The target is a four helix bundle protein from Gemmatimonas sp.

Target sequence: MLLPLWGMQDFRRLLVWRQAHDLAVATIRITARVPRGNAELVSQVRRATASIGANIAEGAQRTTSAQFAHFLGIALASLAEAHNHLLLLRDAQLMNSAHAQDLLAKIDRLRPMLLNLQARVRAAATVTAASPRPHTHPSPSTHDPQP

Starting binder: MDIEKFMANFAIQWGGNEESLKAFKEVGEKIENAKSEEEVKALFDEAAEKLIYFFKKEYEDANFSDDFLKEIEEIIKEFFEEAADEYIEEKKKQ

Predicted starting complex, target first:
């Protein structure tokens, strides 16, 4: 079976996880002051930010680079959703402008780190998949395993 | 802990390139041959400094603030200090 190994499967040692976690915590604290009547938007932005770190952690537990890259893609989608919700909260004046700027800065710093990590993980997956003899790759004919 | 695999995976996941991967493999070999706890800690510190250098090169165009870069340096040093302590404790149990 392919990498990653025990030390690198500890998602807490990933910079992107640490940054995603800090964003989610800051979002929870800051959205506690959003006016009543906005509970659905607050719930959505909290879920989106929490999902970033959750998907990074899920991917880090997977046994292939391709699976890790897949979960990093889901984390990037959650980051884009969180970005949208934070812009809504700022532009509707439901959040203090300085607090919104702090969260948006965290989004902007996290995005390139996630993109670069995903690119590196994809490159590792391509090298691994391309590796064997000059035979065609085996068909994925029985690839429907159930979790 | 398999030091060489730890260093290689760390470099790949934290933004290293093939050149940095080779550098981390060399440090990992030195750690496996280290003869004291002080030497192990110094080598993990060296690895952390190498990772900080390659991280800054990778993201030089991202315009990260000095404050953010300092935060990242502190996080990297913390992770490698924890890894060094873990490695030393594992060696004591052998």
């Amino acid at each position: 079976m392919l990498l990653p190994l025990w030390g690198m499967q500890d998602f807490r040692r990933l910079l992107v996880w640490r940054q995603a976690h800090d964003l989610a915590v800051a979002t929870i604290r800051i959205t506690a002051r959003v006016p009543r009547g906005n509970a659905e938007l607050v719930s959505q932005v909290r879920r989106a930010t929490a999902s970033i770190g959750a998907n990074i952690a899920e991917g880090a537990q997977r046994t292939t680079s391709a699976q890790f890259a897949h979960f990093l893609g889901i984390a990037l989608a959650s980051l884009a959703e969180a970005h949208n919700h934070l812009l809504l909260l700022r532009d509707a004046q439901l959040m203090n402008s300085a607090h919104a700027q702090d969260l948006l800065a965290k989004i902007d710093r996290l995005r390139p780190m996630l993109l670069n990590l995903q690119a590196r993980v994809r490159a590792a997956a391509t090298v691994t998949a391309a590796s064997p003899r000059p035979h065609t790759h085996p068909s994925p004919s029985t690839h429907d395993p159930q979790p | 802990m398999d030091i060489e695999k730890f260093m290689a995976n760390f470099a790949i996941q934290w933004g290293g390139n093939e050149e940095s991967l080779k550098a981390f493999k060399e440090v990992g070999e030195k750690i496996e041959n280290a003869k004291s706890e002080e030497e192990v800690k110094a080598l993990f510190d060296e690895a952390a400094e190498k990772l900080i250098y390659f991280f800054k090169k990778e993201y030089e165009d991202a315009n990260f603030s000095d404050d953010f870069l300092k935060e990242i340096e502190e996080i990297i040093k913390e992770f490698f200090e924890e890894a060094a302590d873990e490695y030393i404790e594992e060696k004591k149990k052998q």

Every structure and outcome here is a computer prediction, and none has been confirmed by experiment.

The first step makes three mutations in the binder: Q13F, F55M and F68Y. Q13, in helix 1, rests against the target's L14. F55, in helix 3, meets target L15 and M113, and F68, in helix 4, meets target Q19 and R109. The variant scores far below the starting design, which remains the parent, the best design so far. It cannot be placed reliably on the target, and no single mutation can be blamed.

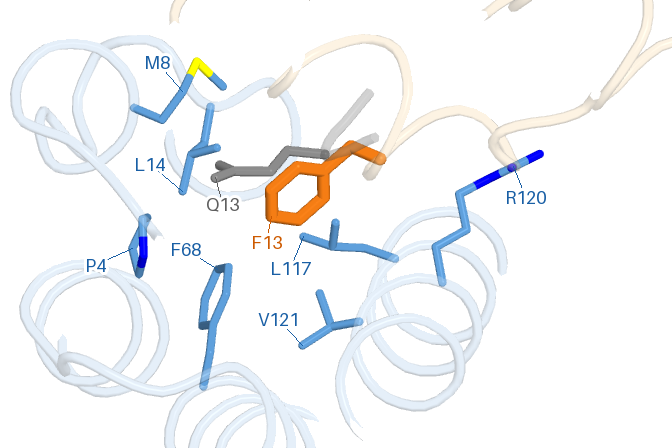
Q13F laid onto the parent's pose near target L14, L117 and R120, with the old side chain in gray, the new one in orange and target residues in blue. The close-ups each come from a single predicted structure, whose polar contacts are dashed; some don't hold up in repeat predictions, and the text doesn't count them.

Next comes Q13M alone, replacing the glutamine beside target L14. Computed binding goes down. Methionine keeps the L14 contact and also reaches the target's own F68, so an added hydrophobic contact is not enough. Glutamine's polar amide may offer something that methionine lacks.

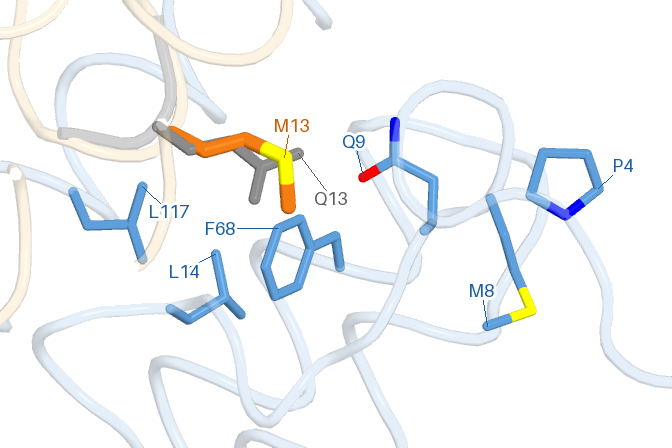
Q13M beside target L14, F68 and L117.

The following step combines K5R, Q13S and F55P. K5 has no lasting contact with the target, while Q13 touches target L14 and F55 touches target L15 and M113. The set is predicted to be strongly deleterious, and the binder's position becomes uncertain. Proline is a plausible culprit, since it removes an aromatic ring and tends to break helices, but its effect is not isolated.

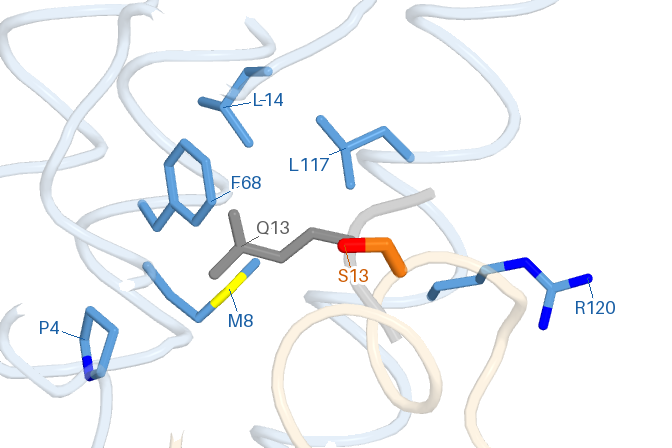
Q13S overlaid on the parent's pose, near target L14, L117 and R120.

F10A trims a helix 1 phenylalanine that only grazes target R13. It scores below the parent, with no dependable placement on the target. So light a contact hardly explains the loss, and the ring may instead help support the binder's own fold.

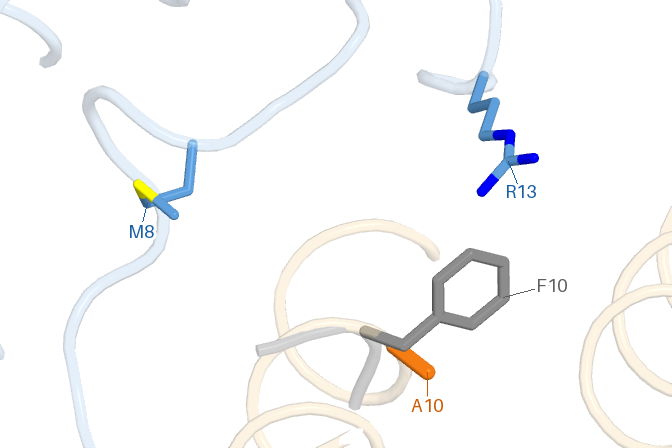
F10A with target M8 and R13.

N9D, Q13D and E58D arrive together. N9 brushes target L3 and P4, Q13 lies against target L14, and E58 makes a hydrogen bond to target N116 and a salt bridge with R120. Predicted binding falls sharply, and no clear binding mode emerges. A charge beside the target's hydrophobic L14 could be costly, though this step cannot separate the three mutations.

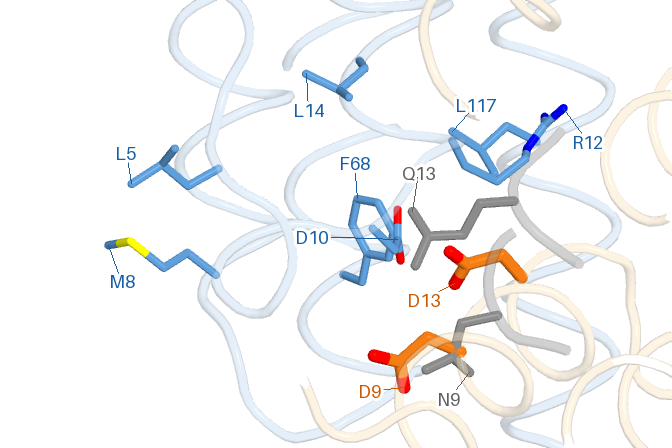
Q13D and N9D among target M8, D10, R12 and L14.

Q13V puts a short, branched side chain in place of the glutamine that meets target L14. The mutation is predicted to be deleterious, and the modelled complex is too uncertain to show contacts. Valine and methionine differ in shape, yet both lose to glutamine, which suggests that its combination of reach and a polar tip matters.

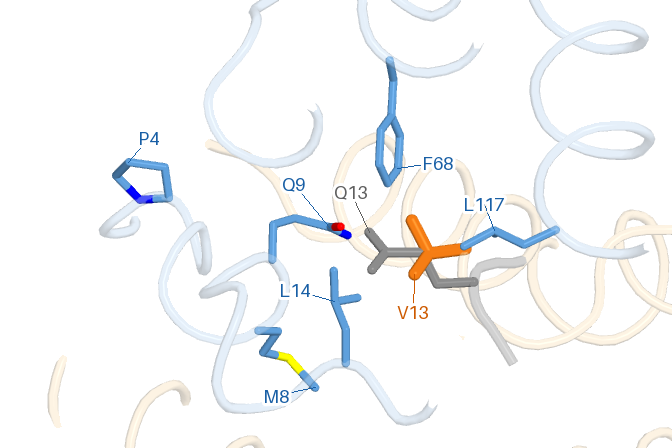
Q13V near target M8, L14 and L117.

With F68I, the binder exchanges the ring lying against target Q19 and R109 for a smaller aliphatic group. The result scores far below the parent and has no trustworthy pose. A flat ring can lie along the long side chains of glutamine and arginine, and isoleucine probably cannot cover the same surface.

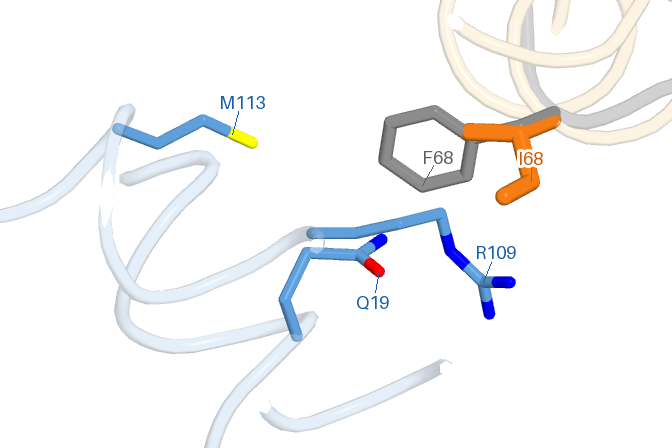
F68I laid onto the parent's pose, with target Q19, R109 and M113.

The next mutations are Y59F, E78D and A83E. Y59 sits against target P112, M113 and N116 and hydrogen bonds to N116. E78 forms a salt bridge with target R18, and A83 has no consistent partner. Computed binding drops. F59 keeps the packing but loses the hydrogen bond, the shorter D78 no longer holds R18, and binder I75 loses touch with target L15. E83 gains a salt bridge with target R13, apparently too little to offset those losses.

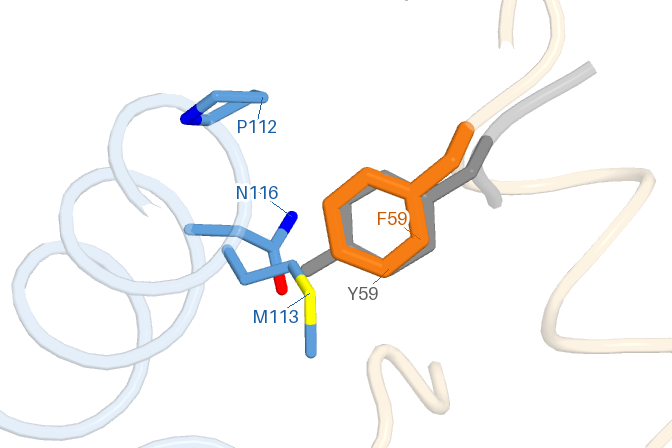
Y59F against target P112, M113 and N116.

Another step joins F10Y, E71F and E82K. F10 and E82 each skim target R13, while E71 sits near the like charge of target D22. The combination is predicted to be highly deleterious, leaving the binding mode unresolved. Any relief from removing the repulsion at D22 seems outweighed, perhaps by placing a positive lysine near the target's arginine.

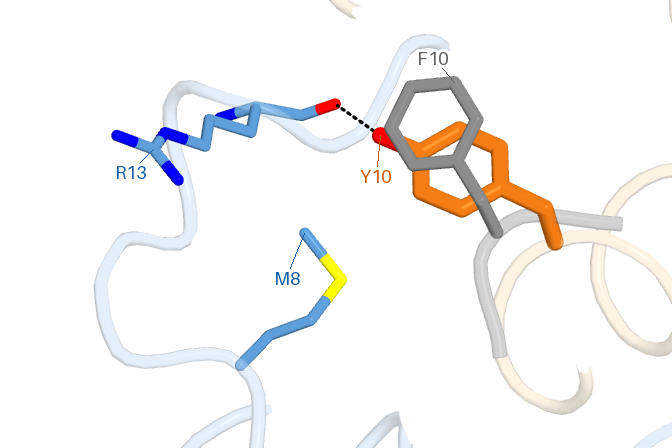
F10Y beside target M8 and R13.

Q13D now appears with E18P and Y59H. Q13 contacts target L14, E18 in helix 2 has no regular target contact, and Y59 covers target P112, M113 and N116. This variant lands far below the parent, without a reliable fit to the target. A charge near L14, a proline in a helix and a smaller ring at position 59 could each contribute.

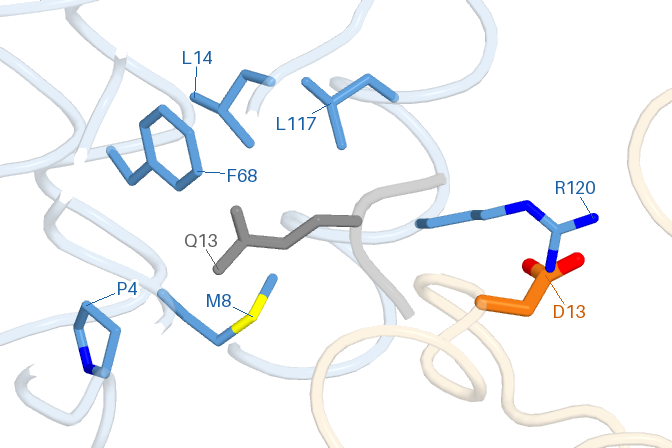
Q13D superimposed on the parent's pose, near target L14, L117 and R120.

I72T changes a helix 4 isoleucine that leans on target L15. Modelled binding goes down, and the binder's placement is no longer clear. Threonine is smaller and more polar, so it is likely a poorer neighbor for the leucine.

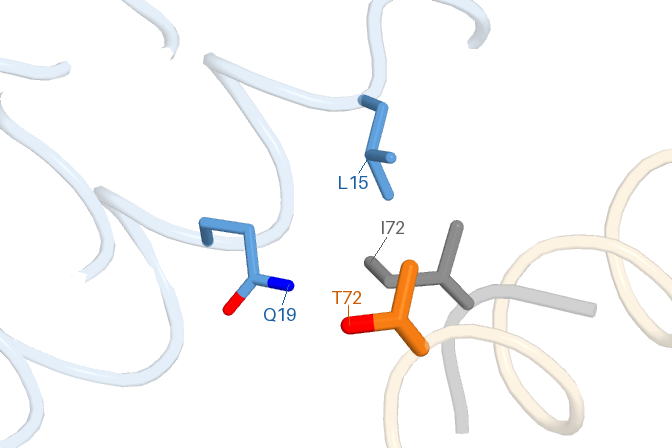
I72T with target L15 and Q19.

K5I replaces the helix 1 lysine that has no stable partner on the target. The change is predicted to be neutral, so the parent stays. The new isoleucine touches target L5, and binder A8 picks up target L2. Both partners lie in the target's N-terminal loop, where flexibility may make extra packing worth little.

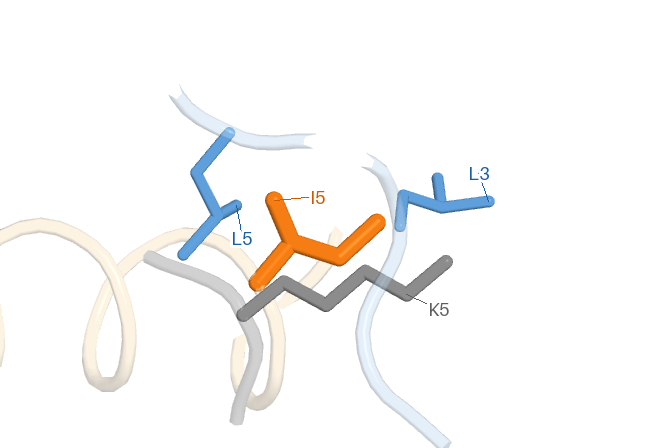
K5I near target L3 and L5, with the parent laid onto the variant's pose.

F68M puts a flexible side chain where the binder's ring meets target Q19 and R109. Computed binding drops steeply, and the prediction settles on no convincing arrangement. With both methionine and isoleucine faring badly alone, hydrophobicity seems insufficient here, and the ring's shape probably matters.

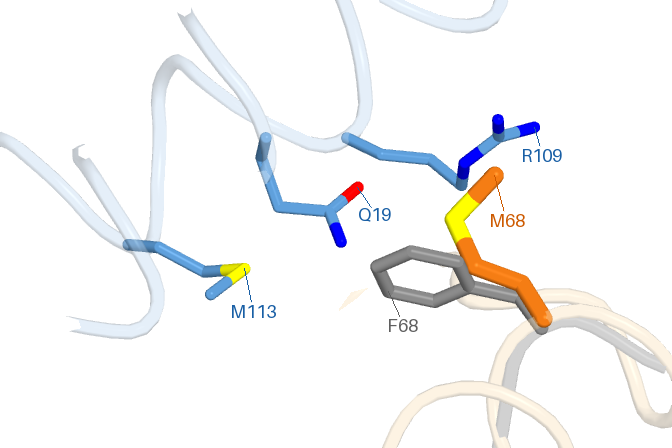
F68M overlaid on the parent's pose, beside target Q19, R109 and M113.

W14F alters the loop after helix 1, where the tryptophan touches target R13, L14 and L15. It scores above the parent and becomes the new parent. F14 keeps only the L15 contact, while binder E71 gains a hydrogen bond to target Q19. The smaller ring may let the surrounding interface settle more comfortably, even though it touches less of the target itself.

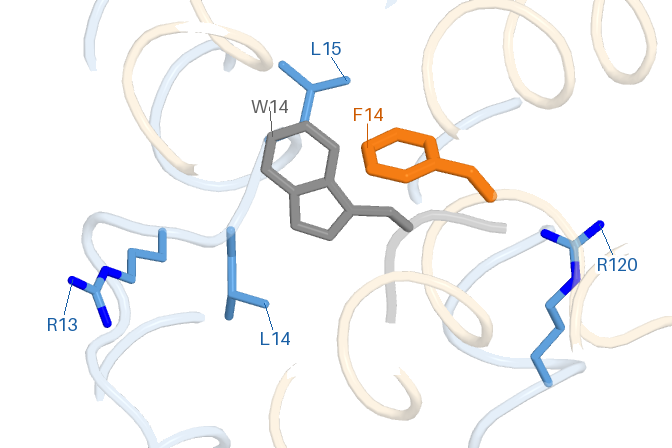
W14F among target R13, L14, L15 and R120.

On that background, E58D shortens the helix 3 acid that hydrogen bonds to target N116 and pairs with R120. Computed binding goes up, and the mutation is carried forward. D58 retains the salt bridge but gives up the N116 bond. Elsewhere, binder N9 comes against target Q9, and E71 loses its bond to target Q19. The shorter acid may hold R120 in a more suitable geometry, though the contacts do not clearly explain the gain. E58D was also part of an earlier losing trio, so that loss may have come from its companions or from the different parent.

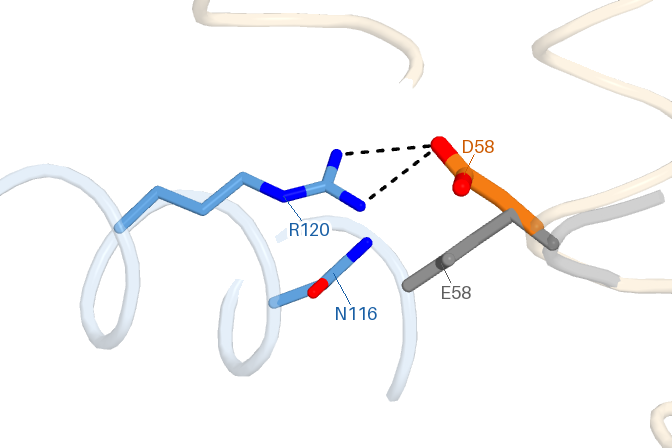
E58D with target N116 and R120.

G16A, F68L and E82R come next. In this parent, the loop residue G16 lightly touches target R120, F68 lies against target Q19 and R109, and E82 just reaches target R18. The trio scores far below the parent and cannot be positioned with confidence. Losing the ring fits the earlier results at position 68, although restricting the glycine loop or bringing an arginine near R18 could also hurt.

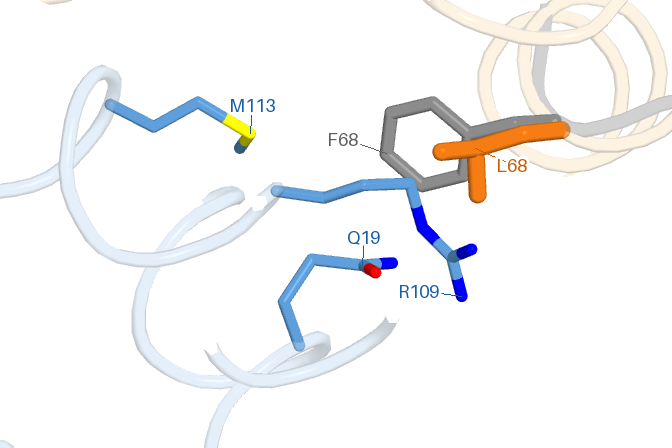
F68L laid onto the parent's pose, near target Q19, R109 and M113.

The next step brings K5R, F6D and F79I. In the current parent, K5 hydrogen bonds to the backbone of target M8, F6 rests on target R13, and F79 contacts target R13, L15 and R18. The set is predicted to be beneficial, and all three mutations join the parent. D6 forms a salt bridge with R13, I79 keeps R13 and R18, and R5 only brushes target G7 and M8. Binder F10 now settles against target R13, I12 meets target R120, and Y59 hydrogen bonds to the backbone of target P112. Pairing an acid with R13 is an appealing explanation, but the credit belongs to the group.

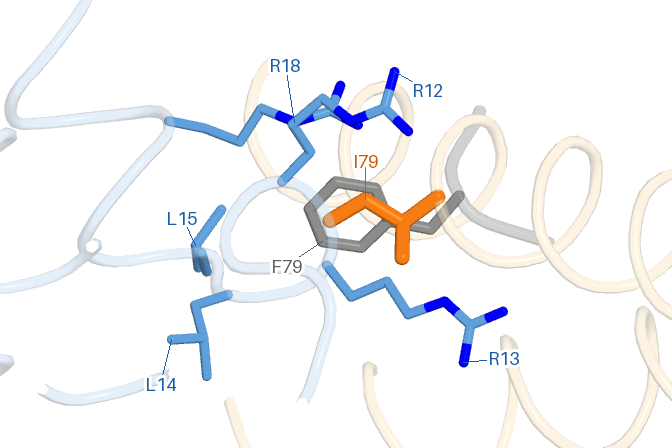
F79I beside target R13, L15 and R18.

Q13D is then combined with L21F and F64E. By now Q13 hydrogen bonds to the backbone of target R13 and L15, touches L14, and has a backbone hydrogen bond with R120. L21 contacts target L2, and the loop residue F64 contacts target R109. Predicted binding goes down sharply, no reliable complex emerges, and the parent is kept. Aspartate is shorter than glutamine and its side chain cannot donate hydrogen bonds as an amide does, so it could disrupt this network, though the other mutations may share the blame.

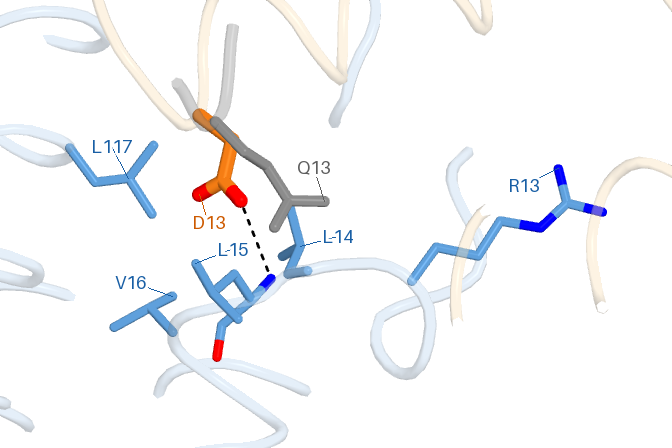
Q13D among target R13, L14, L15 and L117.

The best design overall carries K5R, F6D, W14F, E58D and F79I. It scores far above the starting binder, and its interface is predicted with confidence.

Its sequence: MDIERDMANFAIQFGGNEESLKAFKEVGEKIENAKSEEEVKALFDEAAEKLIYFFKKDYEDANFSDDFLKEIEEIIKEIFEEAADEYIEEKKKQ

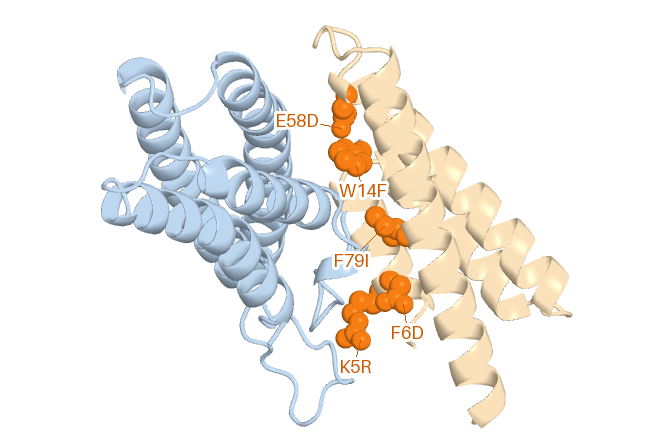
The final complex, with the target in pale blue, the binder in pale orange and the side chains that differ from the start as orange spheres.

For this target, the predictions favor a hydrophobic center with acids around it. Binder F14, F55, I72 and I75 gather around target L15, while F55, Y59 and F68 cover target M113. Single mutations support phenylalanine over tryptophan at binder position 14, isoleucine over threonine at 72, and especially phenylalanine over isoleucine or methionine at 68. Polar groups have a place within that packing: glutamine at 13 can bond to the target's backbone, and tyrosine at 59 bonds to target P112 and N116.

Around this center, the target's arginines pair with binder acids: D58 with R120, D6 with R13, E78 and E82 with R18, and E86 with R12 and R13. The preferred length seems to depend on the site, since aspartate scores above glutamate at 58 but loses the salt bridge at 78.

The predictions argue against replacing binder Q13 or F68, cutting F10 down to alanine, or making position 72 small and polar. Prolines in the helices and positive charges at 82 also look unpromising, although they appear only in combinations. Extra hydrophobic contact with the target's N-terminal loop, as in K5I, brings no computed gain.